# Side-chain recognition at retinol dehydrogenase 8

The target was retinol dehydrogenase 8 isoform X2, from Euteleostomi.

Target sequence: MADAPRTVLISGCSSGIGLELAVQLAHDPRQRYQVVATMRDLGKKGALEAAAGEALGQTLAVAQLDVCSDESVAQCLSCIQGGEVDVLVNNAGVGLVGPLEGLSLAAMQNVFDTNFFGAVRLVRAVLPGMKKRRKGHIVVVSSVMGLQGVVFNEVYAASKFALEGFFESLAVQLLQFNIFITLVEPGPVVTDFEGKLLEQVSTADFPDTDPDTLHYFRDFYLPASRELFRSVGQSPQDVAQTNARYTPLAALKAVDPSGSLYVRTSHRLLFRWTRFLNLGLRCLACGCLRIRIWPR

Starting minibinder: SELDELQDEAQDLLENAEKNADDMQAVFDLLFEIFKVGFKVYGDLEAAGESSPEFDRFIDRLDELLDMWEDKID

Structure prediction before any mutation:
């Protein structure tokens, strides 16, 4: 009896959590995994390939995948040897932050099409095979913003709340098929993407937004968010290590021996941080605070 | 140990914030520092795979401080 490596399909591997998870699984000293690390734009594969090193072409393959395209999903799956995905990691996602009036509905729809419907497209594509084999694992990279609303993140948080509701519901349906779901709810993660996003919006023009809202966004929210990411943000490596602990089916059963619907990993302190941020905005609105001191 | 020193710092900051509970700006500034230390403690505990009754008490006291602060906003 040979234990063939498990095929792990990961969306969003050009940087961040997806890249680090793909590399960690590909470097497994027991070689338990065959990783298909995907990204929308293969022109961005350099960082992943450099980090993969000798695992590239051995335990890790790079593939193009646009989670917003049914054709791209079908194409990506047709290239997987044997056509079987043992573990799906729904990690691809995009952020959106700012005053509501300054955000187009097209941008909001793109967030949902990537963060929510992208995950749904991938699940719909792999699920028939997992059901036939009565074996599978779906990992969903959500966010603490899928559990609690955060000001100026209404659309992003809504997309992550949608993931929580959808996959909690789906997990019930899949119990009879020995298919498990893990929801991972990271807090702030230090990546080049999030840093660039916050920098871009700090100087953006928001016509049609009232001065009070712009003051709260630019002078309170953005500095607080930037300091949080810089001072205490989780590294992509740490979040990937947590995800890697729960990617194997055996590890999931060790965490929850009952084989329950899902396993959540969430940052205990981040709910209090979100509350602190929301309360600070209330204090600014009532005149109880002035923005005078920011940590360096 | 470094973890013990961080937890002592977090406790001292909480005590200072509780003593200055009527000064909304002081509480805000101290809460920011409390969170920075708290995230470091949490990160160290998670990396070690450990739990801490001191951290549990820290979370409870932080909740109480946030409750008191919220009550004064109104």

All structures and binding effects described here, however plausible, were computed rather than measured.

## The aromatic face of helix 2

Design 1 introduced M24->A, Q25->E, D29->W and I59->F into the binder and was predicted to bind more tightly. D29 had scarcely reached the target, whereas W29 lay against target F220 and A224. The binder shifted, bringing E25 to target F220 and F28 to target Y216, A224 and L284. F59 extended its predecessor's contact with target L269 to R268 and R272. Broader nonpolar packing probably helped, and this design became the reference.

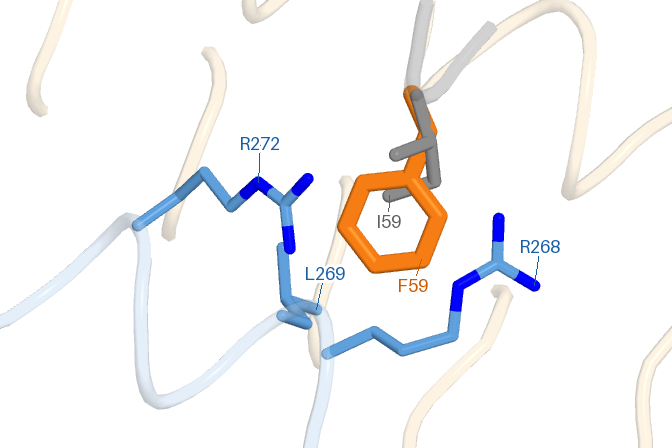
I59->F beside target R268, L269 and R272, with the old side chain gray, the new one orange and target residues blue. The close-ups each come from a single predicted structure, whose polar contacts are dashed; only those that persist from model to model count as bonds in the text.

Design 2 combined A24->S, F39->Y, L66->R and E70->W, a set predicted to be severely damaging. No reliable complex emerged. Possible causes included a hydroxyl entering the hydrophobic site of binder F39, and a positive charge replacing L66 beside target R272 and R275.

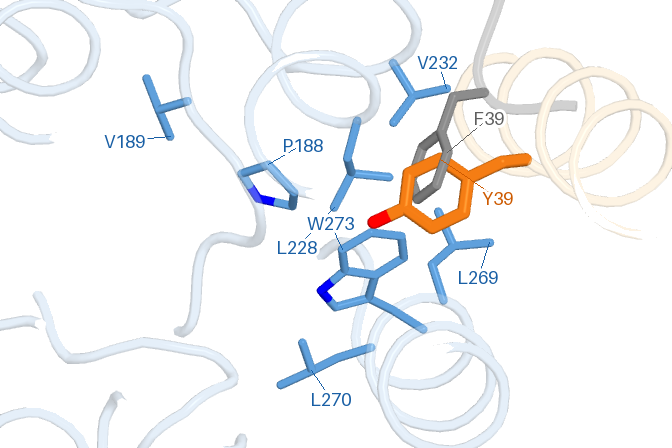
F39->Y with target L228, V232, L269, L270 and W273.

With F32->A, A47->F and E70->Q, design 3 was predicted to bind far more weakly. Alanine could not span target A224, E227, W273 and F276 as F32 had, and the binder moved. Q70 offered a hydrogen bond to target R275 in place of salt bridges to R275 and R282.

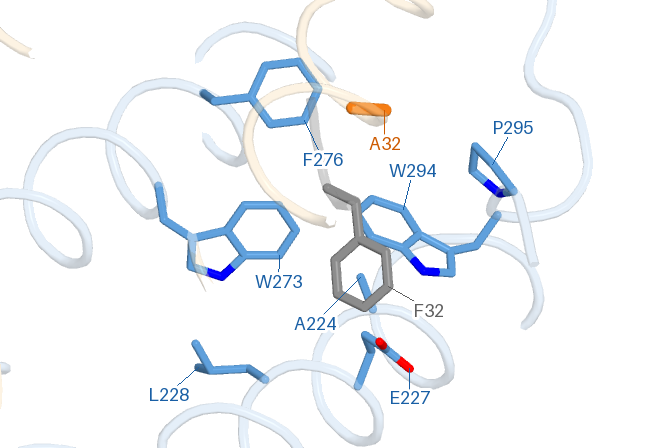
F32->A amid target A224, E227, W273 and F276.

Design 4 carried F28->M, F32->E and E50->K and was also predicted to be highly damaging. Its placement was uncertain, but it had lost the binder rings flanking target F276, and a carboxylate at 32 would probably sit poorly near target E227.

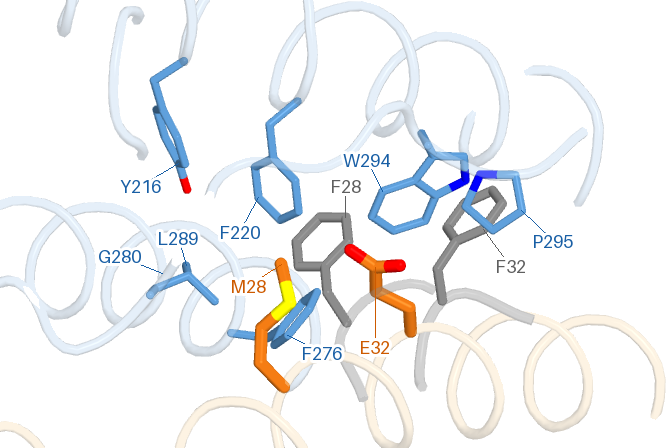
F28->M and F32->E near target Y216, F220 and F276.

## Position 46 and the target's 267–270 segment

For design 5, with A24->M, E25->Q, W29->D and E46->D, much weaker binding was predicted. Restoring D29 removed the indole from target F220 and A224, and binder F28 left target Y216, A224 and L284. Binder E46 had hydrogen-bonded to the backbone of target R268, L269 and L270, while D46 reached only L269.

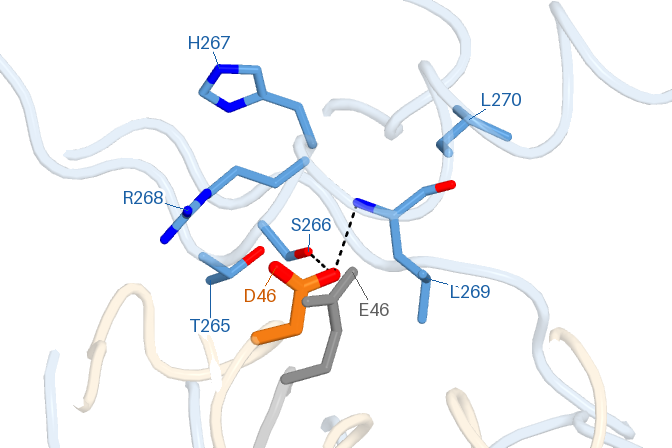
E46->D alongside target H267, R268, L269 and L270.

Design 6, comprising E46->D, F59->L and D74->N, was predicted to be advantageous and replaced design 1 as the reference. Here D46 kept the backbone bonds, suggesting that its fit depended on the rest of the binder. L59 preserved the earlier packing, and N74 exchanged a salt bridge with target R282 for a hydrogen bond. Binder E50 newly paired with target R245, and F55 met target L269. These additions may explain the gain, which no single substitution could claim.

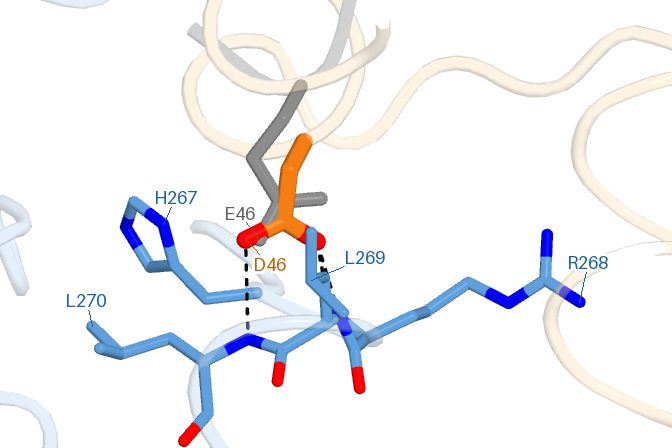
E46->D next to target H267, R268, L269 and L270.

## The hydrophobic groove and its margins

F39->L, A48->G and E70->W gave design 7, which was predicted to bind more weakly. The smaller L39 retained target L228, L269 and L270 but lost V232 and W273. W70 packed against target L279 and R282 without the former salt bridges, and binder E50 parted from target R245.

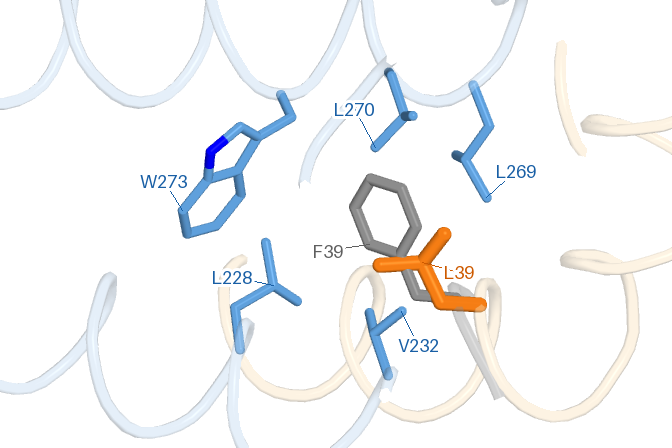
F39->L among target L228, V232, L269, L270 and W273.

Design 8 joined E25->G, L31->N and L59->F and was predicted to be very damaging. It could not be placed with confidence. Since F59 had been accommodated in design 1, likelier causes were a helix-loosening glycine and a polar amide facing target F276.

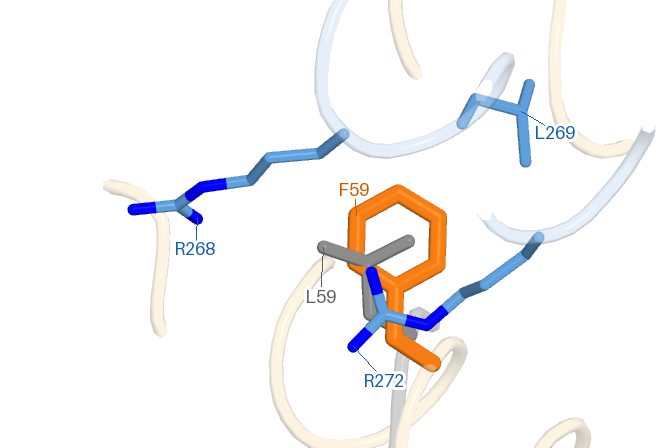
L59->F beside target R268, L269 and R272.

Far weaker binding was predicted for design 9, bearing F32->M, A48->I, L66->M and W69->F. M32 kept target W273 and F276 but not A224 or E227, and the smaller F69 lost target F276 and G280. The binder shifted, drawing F28 away from target Y216 and A224. Hydrophobicity alone apparently did not replace shape.

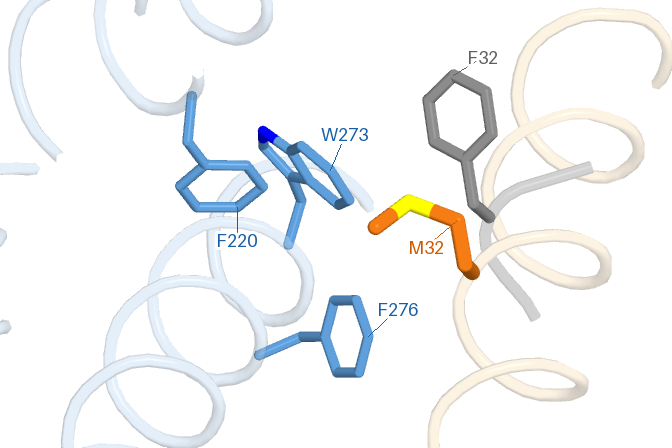
F32->M near target F220, W273 and F276, with the old binder laid onto the new pose.

Design 10 made the substitutions L31->W, D46->L, A48->G and S51->D, together predicted to be strongly damaging. Leucine's side chain could not accept hydrogen bonds from the target backbone at 268–270, and D51 lost the serine's bond to target R268. The bulkier W31 found no partner beyond target F276.

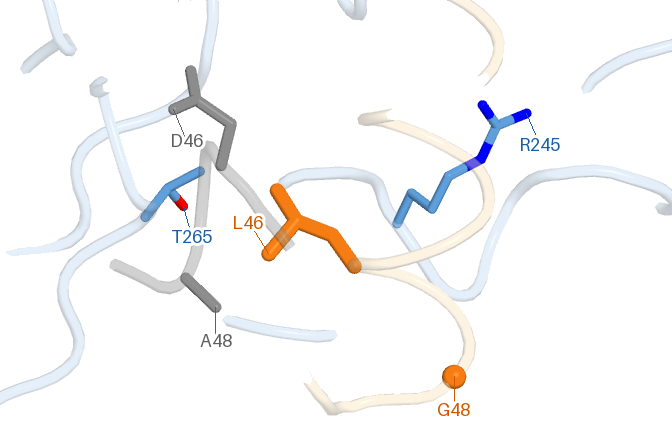
D46->L and A48->G with target R245 and T265, the old binder laid onto the new pose.

## The target's F276 helix and neighboring surfaces

Design 11, with W29->D, L31->I and E70->Q, was predicted to bind much more weakly. I31 still touched target F276, but Q70 again forfeited the salt bridges. In a shifted pose, D29 paired with target R292, which seemingly did not repay the packing lost at target Y216, F220 and A224.

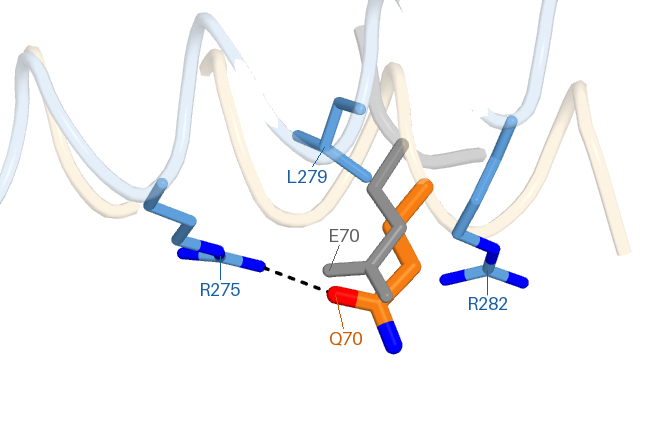
E70->Q beside target R275, L279 and R282.

The combination of L31->D, G38->I and N74->Q in design 12 was predicted to be damaging. D31 put a charge against target F276, and Q74 only grazed target R282. I38 packed on target L269 and may have crowded this segment, since binder D46 lost its backbone bonds to target R268 and L270.

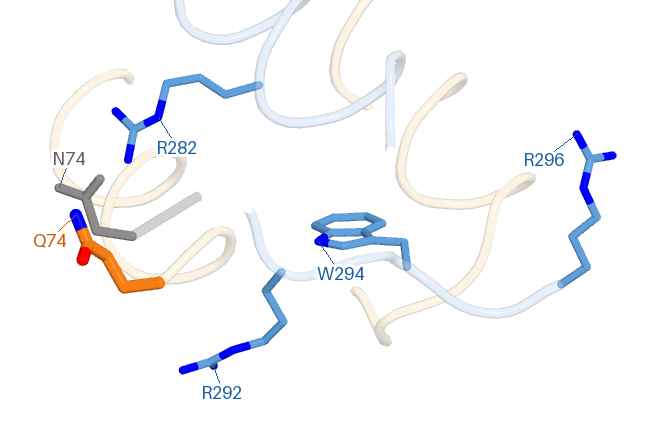
N74->Q with target R282, R292, W294 and R296.

Design 13 contained L31->F, F39->L, A48->T and F58->S, and its predicted binding was far weaker. With no dependable model, the cause remained unclear, although binder F39 and F58 had both covered target L269 and both were made smaller.

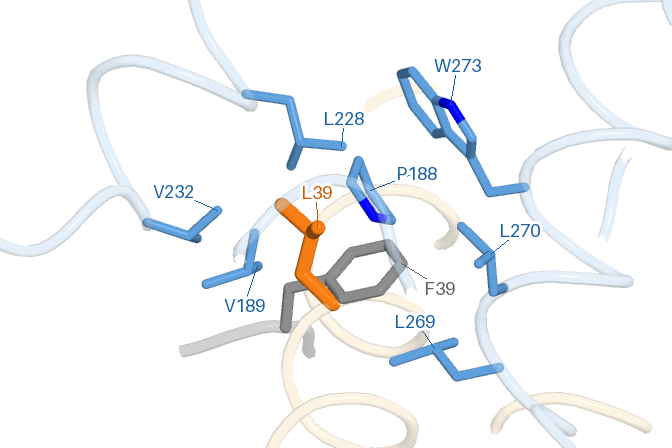
F39->L near target L228, V232, L269, L270 and W273, with the variant laid onto the earlier design's pose.

F32->H, L66->I and I73->V, in design 14, were predicted to be severely damaging. The binding geometry was unresolved. Histidine may have been too polar between target W273 and F276, while the changes at 66 and 73 could have loosened packing on target L279.

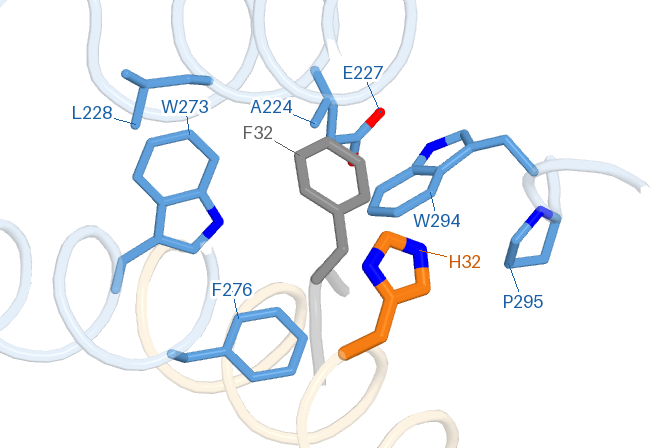
F32->H amid target A224, E227, W273 and F276.

Design 15 brought together A24->M, D44->E and D46->E and was predicted to bind far more weakly. M24 met target C283 and C288, E44 lost target T242, and E46 left the 267–270 segment for target Y246. Glutamate had fitted at 46 in design 1, so its length alone was an unlikely cause. As in design 5, M24 accompanied the departure of binder F28 from target Y216 and A224.

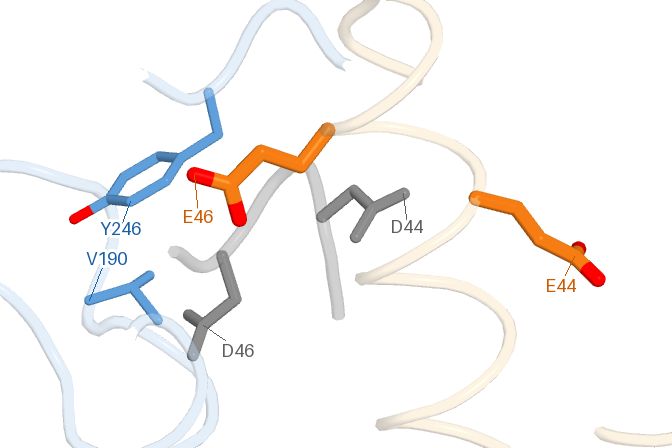
D46->E and D44->E with target V190 and Y246, the old binder laid onto the new pose.

## What the target asked of a binder

Design 6 was the best overall, with a confidently modelled interface and much tighter predicted binding than the starting minibinder. It carried M24->A, Q25->E, D29->W, E46->D, I59->L and D74->N.

Final sequence: SELDELQDEAQDLLENAEKNADDAEAVFWLLFEIFKVGFKVYGDLDAAGESSPEFDRFLDRLDELLDMWEDKIN

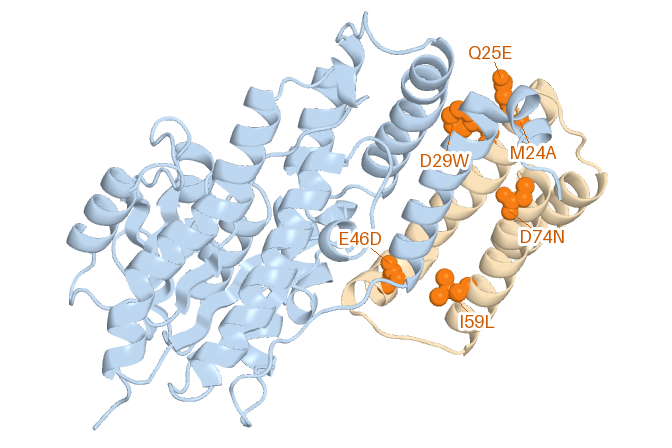
The final complex, with the target pale blue, the binder pale orange and side chains that differ from the start as orange spheres.

Although substitutions were never tested singly, the predictions favored an aromatic binder face: F28 and W29 against target F220 and A224, F32 and F35 against target W273 and F276, and F39 against target L228 and V232. Binder L31, L66, W69 and I73 continued the nonpolar cover along the target's F276 helix, and a small residue at 24 accompanied the preferred pose.

At the margins, the predictions favored a carboxylate at binder position 46 for the target backbone at 268–270, and acidic D56, D63, D67 and E70 opposite target R268, R272, R275 and R282. They argued against shrinking the aromatic residues or making them polar, removing the charge at 46 or 70, and displacing binder F28 from target Y216 and A224.